# Antibody Fv mutations against a Xanthomonadales DUF4224 domain-containing protein

Target, the DUF4224 domain-containing protein: MSIALTREEIADLTRCKLKAGQCAFLRKNGIRHYVDAHGWPVVTRAAVEGDHDQAQAPMRWKSNKAA

Starting Fv, with heavy (HC) and light (LC) chains each numbered sequentially: VH: EVQLLESGGGLVQPGGSLRLSCAASGIDNFYLYWLYWVRQAPGKGLEWIGSIGSWLPGTTYYADSAKGRFTISRDNSKNTLYLQMNSLRAEDTAVYYCARSRGVFSTFIGLWGQGTLVTVSS VL: DIQMTQSPSSLSASVGDRVTITCQASESVSSNRLAWYQQKPGKAPKLLIYRASSLESGVPSRFSGSGSGTDFTLTISSLQPEDFATYYCQQSSYSGNLTYTFGGGTKVEIK

Co-folded model of the target and the binder:
């Protein structure tokens, strides 16, 4: 499985189809995410699998951009 | 007010079964929280029984003492967590707490119910 | 499975005392996975500290946590009458399975 959620998974998670609504939902609920060059959220599986409170060492997030 | 309320406890004979429920109120987006069952035998410490994960993938995890006998499930449409206990033994006598993660997608146990007593005795 | 051993099992202290409770793991534990709980008689547990040293919202600042590896400490800087309770450390691990282990508890009695 990919390290990041698919666009379909993010839409299901946030119950929003558009990037503005998705990002607003993620910020409101404190869900860790990144924003790509086109304004779409990127959410890792670790962020939704219970790693949210961990002080993550900067993982090997090696400039691999979502999409 | 955010609350967890356990129900379904009581007296049951060894070998019997019991289903506990935990009703959550005042929680927005219940599906985003991890949920837990933790028990405490009289005069003893806390023992984690199992967990059920949030929205994706909703995986269940069990302590060795519960595997094969207890089943955790949730109904997000009813904001309810369940514990099905089968093949009960005297050592299962305890107060059973339900609990919710401290935050969305957190795996730290934060909010606790008041508990329901299960007594397994002839 | 990782075992968590708390010391002491009980203690008596006076209001205003500094209280230290320790928790030792049978193998190294990520401090990112370590928590402390307070349980007053007849009540459900309450989260005090998560990630070994982070104070949960609403918890008085006299509570603090520290430690790493196998050794963790909960400190109450100035014991108050409402701190009469049993305290539990708790770790969780992701080693192929997410499991939770509580320490045996430390009962704090007020002299």
């Amino acid at each position: 499985m990919s390290i990041a959620l698919t666009r379909e998974e993010i839409a299901d998670l946030t119950r929003c189809k558009l990037k503005a609504g998705q990002c607003a939902f993620l910020r409101k609920n404190g869900i860790r995410h990144y924003v790509d060059a086109h304004g779409w959220p990127v959410v890792t599986r670790a962020a939704v699998e219970g790693d949210h409170d961990q002080a993550q060492a900067p993982m090997r997030w090696k400039s691999n951009k979502a999409a | 007010e955010v609350q967890l309320l356990e129900s379904g406890g009581g007296l049951v004979q060894p070998g019997g079964s019991l289903r506990l429920s935990c009703a959550a109120s005042g929680i927005d987006n219940f599906y985003l929280y991890w949920l837990y069952w933790v028990r405490q035998a009289p005069g003893k410490g806390l023992e984690w029984i199992g967990s059920i994960g949030s929205w994706l993938p909703g995986t269940t995890y069990y302590a060795d003492s519960a595997k094969g006998r207890f089943t955790i499930s949730r109904d997000n449409s009813k904001n309810t967590l369940y514990l099905q206990m089968n093949s009960l033994r005297a050592e299962d006598t305890a107060v059973y707490y339900c609990a919710r993660s401290r935050g969305v997608f957190s795996t730290f146990i934060g909010l606790w119910g008041q508990g329901t007593l299960v007594t397994v005795s002839s | 499975d990782i075992q968590m051993t708390q010391s002491p099992s009980s203690l008596s202290a006076s209001v205003g005392d500094r209280v230290t409770i320790t928790c030792q793991a049978s193998e190294s534990v990520s401090s990112n996975r370590l928590a402390w709980y307070q349980q007053k008689p007849g009540k459900a547990p309450k989260l005090l500290i998560y990630r070994a040293s982070s104070l949960e919202s609403g918890v008085p600042s006299r509570f603090s946590g520290s430690g790493s590896g196998t050794d963790f400490t909960l400190t109450i800087s100035s014991l108050q009458p409402e701190d009469f309770a049993t305290y539990y450390c708790q770790q969780s691990s992701y080693s192929g399975n997410l499991t939770y282990t509580f320490g045996g508890g430390t009962k704090v009695e007020i002299k």

Nothing here was measured; every structure and every effect on binding is a computed prediction.

## Design 1: HC F30Y

The predicted change in binding for HC F30Y was essentially nil. Neither ring made steady contact with the target from this CDR-H1 position, so the added hydroxyl apparently had nothing to engage. The starting Fv remained the baseline.

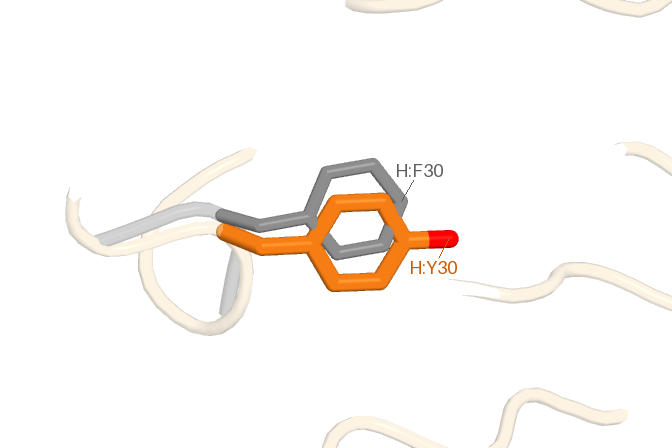
HC F30Y, with the old side chain gray and the new one orange; target residues, blue in these close-ups, are too distant to appear. These views use one predicted model apiece and draw its polar contacts as dashes; the text goes by what most predictions agree on, which may be fewer bonds.

## Design 2: HC P57M

With HC P57M, predicted affinity rose. The CDR-H2 proline had made no lasting contact, whereas methionine lay against target E49, and HC W55 picked up target V48. A longer, flexible side chain probably let the loop cover more of this helical patch. This became the baseline.

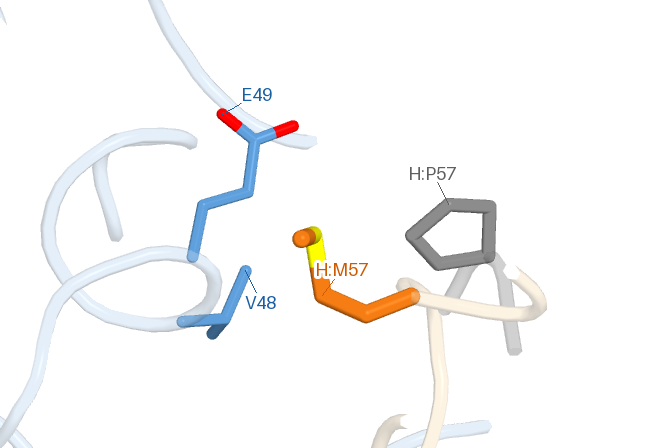
HC P57M beside target V48 and E49.

## Design 3: HC F105N

Given HC F105N, the model expected greatly diminished binding. The CDR-H3 phenylalanine had nestled among target L13, I31 and V48, while asparagine only hydrogen-bonded to the backbone of target G30. The pose shifted: HC W34 and S54 found backbone hydrogen bonds, and HC W55 left target L5. A small amide was probably a poor substitute for a ring in such a hydrophobic spot, and the baseline kept F105.

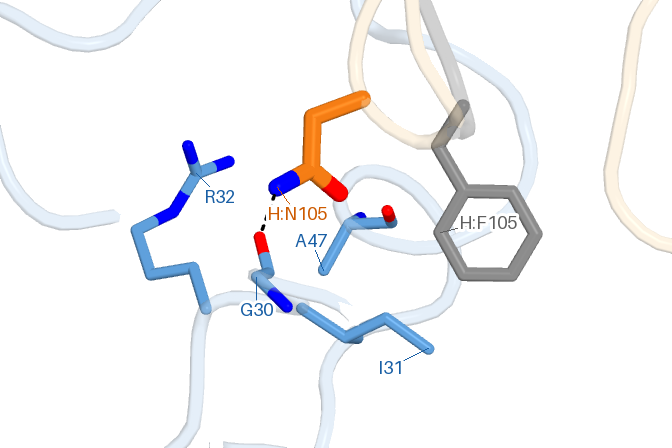
HC F105N near target G30, I31, R32 and A47, with the old binder laid onto the new pose.

## Design 4: HC W34R, L56I, V104S and T107L

When HC W34R, L56I, V104S and T107L were made together, predicted recognition improved. In CDR-H1, R34 hydrogen-bonded to the backbone of target E49, where tryptophan had made no steady contact. In CDR-H2, I56 only grazed the target, as leucine had.

In CDR-H3, S104 kept valine's contact with target I31 and added a hydrogen bond to the backbone of target N29. L107 rested against target G50 and H52, where threonine had merely brushed target D51. HC L32 also reached target I31. The new hydrogen bonds and the extra packing could each have helped, so no single mutation earned the credit. All four entered the baseline.

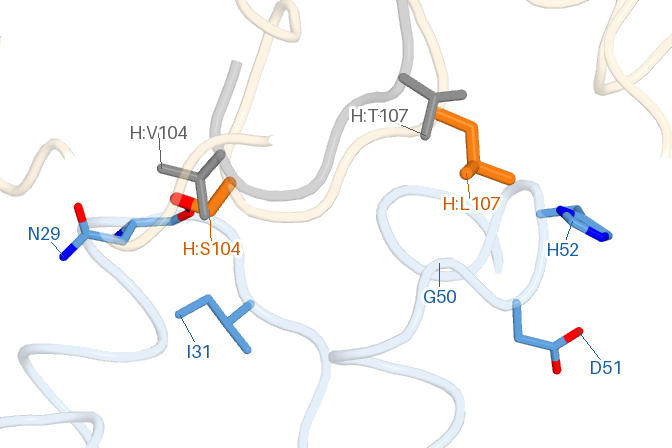
HC T107L and V104S with target N29, I31, G50, D51 and H52.

## Design 5: HC R34Y

Set against the baseline, HC R34Y was inferior in predicted binding. Tyrosine traded arginine's hydrogen bond to the target E49 backbone for one to target G50, and also leaned on that glycine. LC R51 gained target A55, while HC S104 lost target I31. Arginine's positive charge may have suited this acidic stretch better than a neutral ring, and R34 stayed.

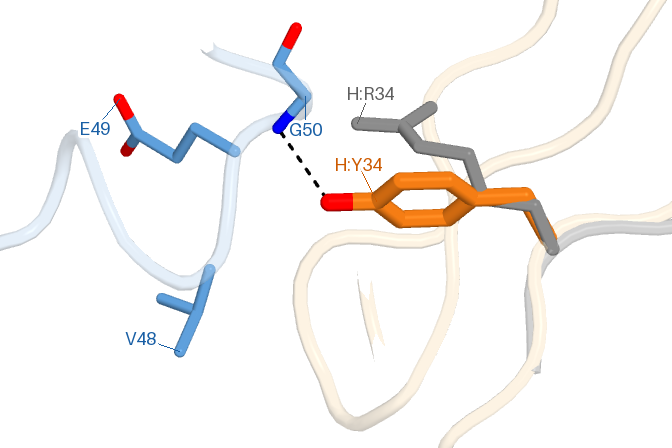
HC R34Y beside target V48, E49 and G50.

## Design 6: HC R34A

The takeaway for HC R34A was that predicted binding deteriorated. Alanine lost the hydrogen bond to the target E49 backbone and formed nothing in its place. Together with the tyrosine result, this suggested that arginine contributed something of its own, plausibly reach combined with charge. The baseline was unchanged.

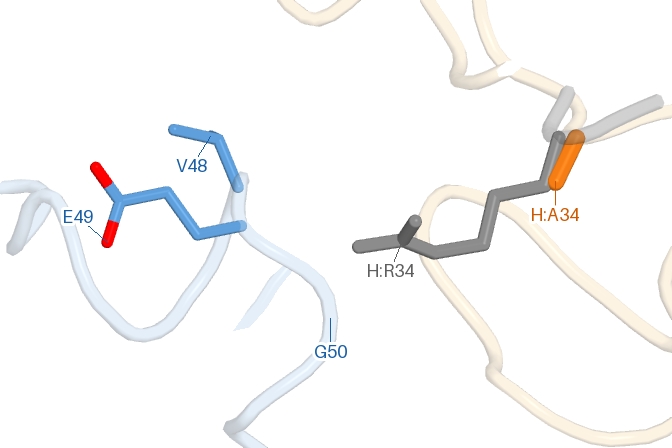
HC R34A with target V48, E49 and G50.

## Design 7: HC F105L

For HC F105L, the predicted change in binding was a large decrease. The model could not place the variant reliably, so there were no new contacts to interpret. Leucine is hydrophobic too, which suggested that the patch formed by target L13, I31 and V48 also needed phenylalanine's size or flat shape. F105 was retained.

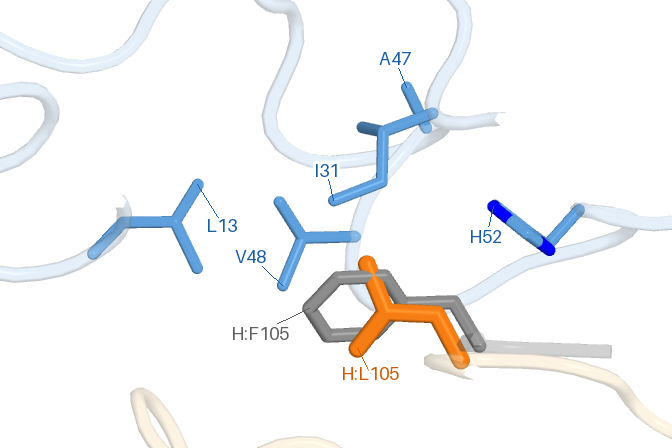
HC F105L with target L13, I31, A47, V48 and H52.

## Design 8: HC N29K and L32I

With HC N29K and L32I, predicted affinity fell far below the baseline, and no trustworthy binding mode emerged. Both original CDR-H1 residues had touched target F25, and HC L32 had also met target N29 and I31. Lysine added length and charge, while isoleucine moved a branch next to the backbone. Either could have spoiled the fit, and neither was kept.

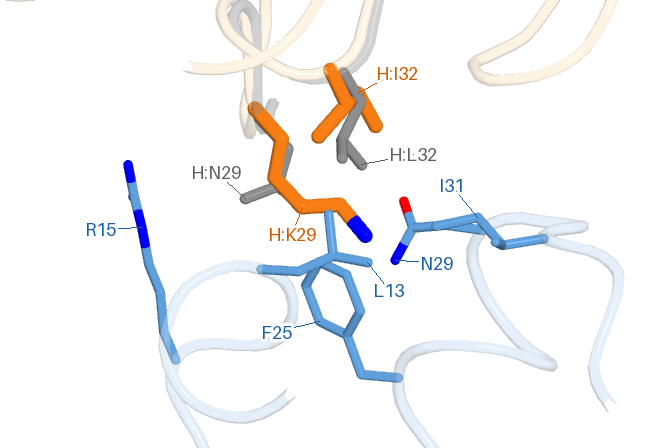
HC L32I and N29K, laid onto the earlier design's pose, with target L13, R15, F25, N29 and I31.

## Design 9: LC L98F

Given LC L98F, the model expected about the same binding. Neither leucine nor phenylalanine engaged the target steadily from this CDR-L3 position. HC M57 gained a contact with target V48, without evident benefit, and the baseline stood.

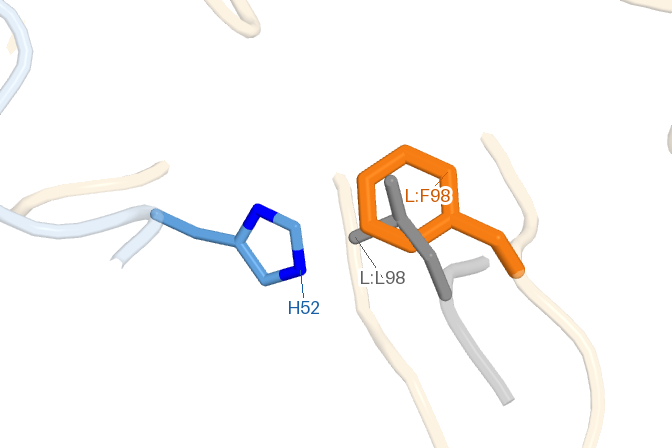
LC L98F with target H52.

## Design 10: HC L32I and S104G

Once HC L32I and S104G were introduced, predicted recognition deteriorated sharply. Isoleucine still touched target F25 and N29, and glycine hydrogen-bonded to target N29 backbone to backbone, but both positions lost target I31. A new salt bridge from LC R33 to target D53 did not compensate.

Uncovering that hydrophobic residue was a plausible cause, as was extra flexibility in CDR-H3. L32I had now appeared in two large losses, though never alone, so it remained only a suspect. Both mutations were dropped.

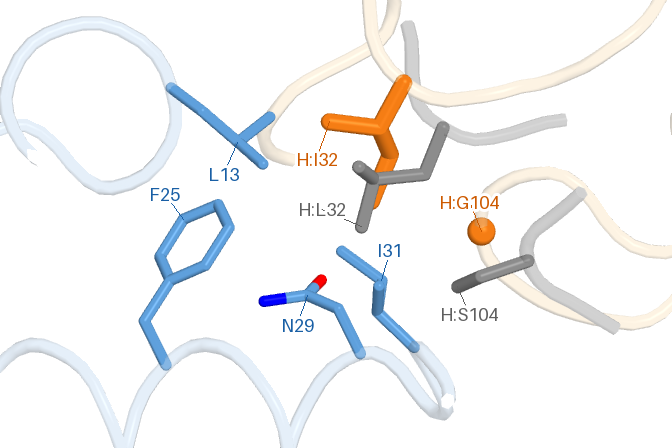
HC L32I and S104G with target L13, F25, N29 and I31.

## Design 11: HC G58D

Compared with the baseline, HC G58D was superior in predicted binding. Neither glycine nor aspartate made steady target contact, although neighboring HC M57 moved from target E49 to V48. The contacts did not really explain the gain; an effect on the shape of CDR-H2 was one possibility. D58 was carried forward.

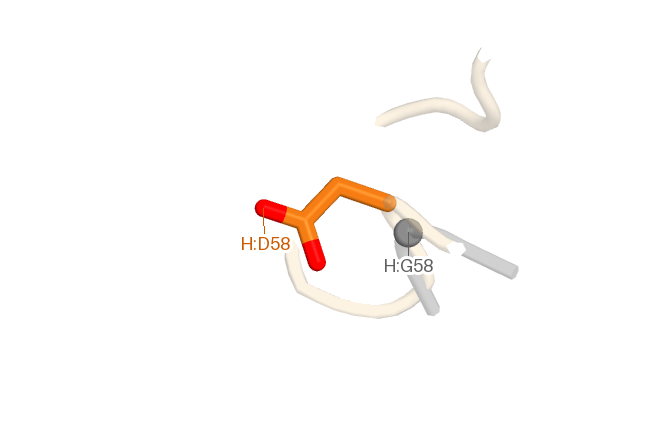
HC G58D, with no target residue close enough to be drawn.

## Design 12: HC Y31R, R34Y, T59K and S104V

The upshot of HC Y31R, R34Y, T59K and S104V was weaker predicted binding. R31 preserved tyrosine's hydrogen bond to the target L13 backbone and its contact with target R15, but brought two positive charges together. Y34 bonded to the backbone of target V48 and G50 instead of E49. V104 touched target N29 and I31 without serine's hydrogen bond, and CDR-H2 position 59 stayed out of contact.

Nearby, HC L32 exchanged target N29 and I31 for L13, HC W55 gained target D12 and V48, and HC M57 lost target V48. Charge repulsion may have contributed, but R34Y had already been unfavorable alone, and the effects could not be separated. None was adopted.

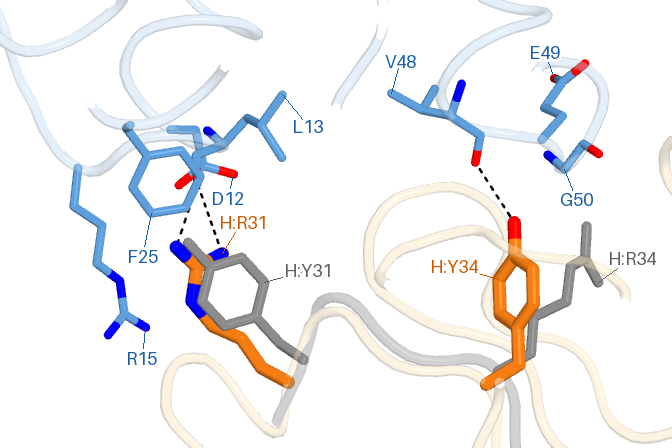
HC Y31R and R34Y with target D12, L13, R15, F25, V48, E49 and G50.

## Design 13: HC M57F and F108Y

For HC M57F with F108Y, the predicted change in binding was an increase. F57 covered both target V48 and E49, where the baseline's methionine had touched only V48. In CDR-H3, Y108 lay against target D53 just as phenylalanine had. HC F105 gained target H52, HC L107 moved from target G50 to D51, and LC Y94 hydrogen-bonded to the target E49 backbone.

HC R34 lost its own bond to that backbone, so that particular donor was apparently dispensable here. Broader coverage by F57 was an appealing explanation, but neither mutation was tested alone. Both joined the baseline.

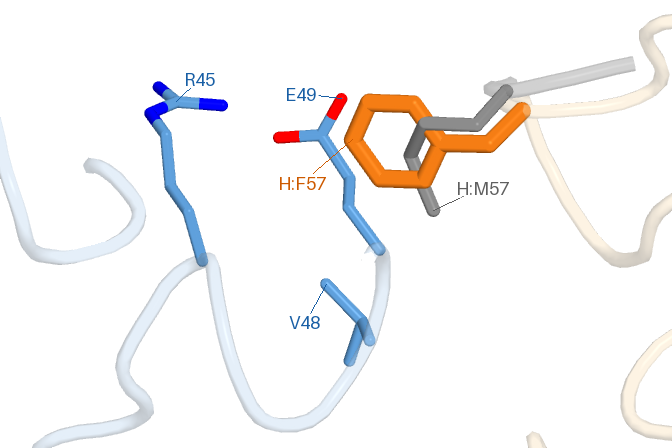
HC M57F with target R45, V48 and E49.

## Design 14: HC F105W

With HC F105W, predicted affinity was much lower, and the model found no dependable placement. Phenylalanine had fitted among target L13, I31, V48 and H52, and the larger indole may have been too bulky. Since asparagine and leucine had also fared badly, the site seemed selective for shape as well as hydrophobicity. F105 stayed.

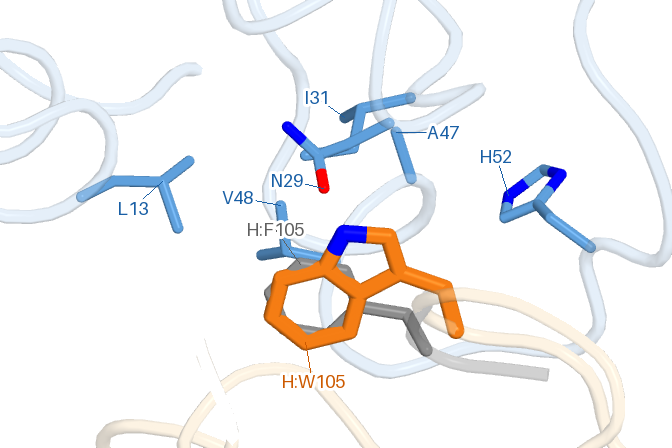
HC F105W with target L13, N29, I31, A47, V48 and H52.

## Design 15: HC F105L, S106P and Y108G with LC Y94V

Given HC F105L, S106P and Y108G plus LC Y94V, the model expected far poorer binding and could not settle on a complex. Besides replacing the F105 ring, these mutations removed the HC S106 hydroxyl and Y108 ring that had engaged target D53. They also removed the CDR-L3 tyrosine that had met target E49 and G50. F105L alone had caused a similar collapse, so little could be learned about the other three. The baseline was kept.

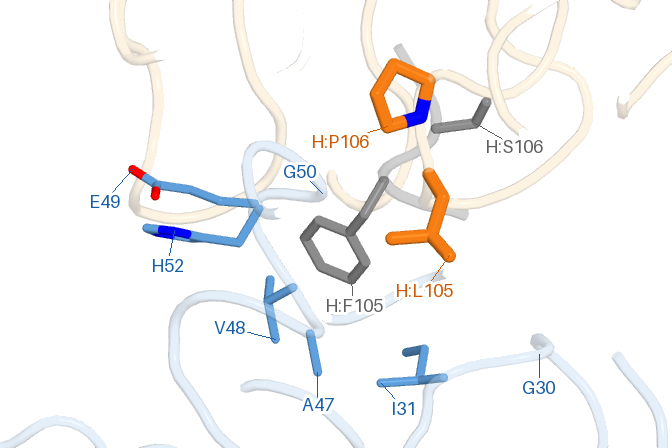
HC F105L and S106P with target G30, I31, A47, V48, E49, G50 and H52.

## What the predictions favored

Design 13 was the best overall, with far better predicted binding than the start and a confidently modelled interface. It carried HC W34R, L56I, P57F, G58D, V104S, T107L and F108Y.

Its sequence: VH: EVQLLESGGGLVQPGGSLRLSCAASGIDNFYLYRLYWVRQAPGKGLEWIGSIGSWIFDTTYYADSAKGRFTISRDNSKNTLYLQMNSLRAEDTAVYYCARSRGSFSLYIGLWGQGTLVTVSS VL: DIQMTQSPSSLSASVGDRVTITCQASESVSSNRLAWYQQKPGKAPKLLIYRASSLESGVPSRFSGSGSGTDFTLTISSLQPEDFATYYCQQSSYSGNLTYTFGGGTKVEIK

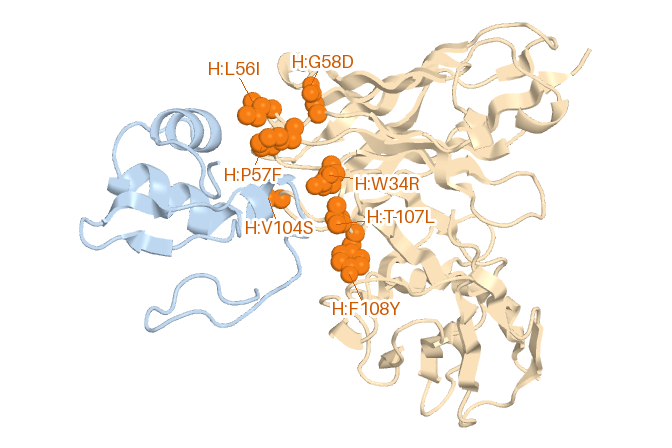
The final complex, with the target pale blue, the binder pale orange and side chains that differ from the start as orange spheres.

The clearest preference was for phenylalanine at HC 105, against target L13, I31, V48 and H52. Around it, the favored design covered target F25 and I31 with HC L32, and target V48 and E49 with a large hydrophobic residue at HC 57. HC W55 spanned target L5, E9 and L13 and hydrogen-bonded to target D12, although it was never varied.

Polar partners lined this hydrophobic center. HC N29 hydrogen-bonded to target N29, while HC Y31, HC S104 and LC Y94 bonded to the target backbone. The acidic target loop around D51 and D53 was met by HC R102, HC S106, LC R33 and LC R51. The predictions also preferred arginine to tyrosine or alanine at HC 34, and aspartate to glycine at HC 58, though neither residue had a steady contact in the final model.

Above all, the predictions argued against replacing HC F105, whether with a polar, an aliphatic or a larger aromatic residue. More tentatively, since the evidence came from combined mutations, they argued against disturbing the packing around target F25 and I31 or placing a positive charge beside target R15.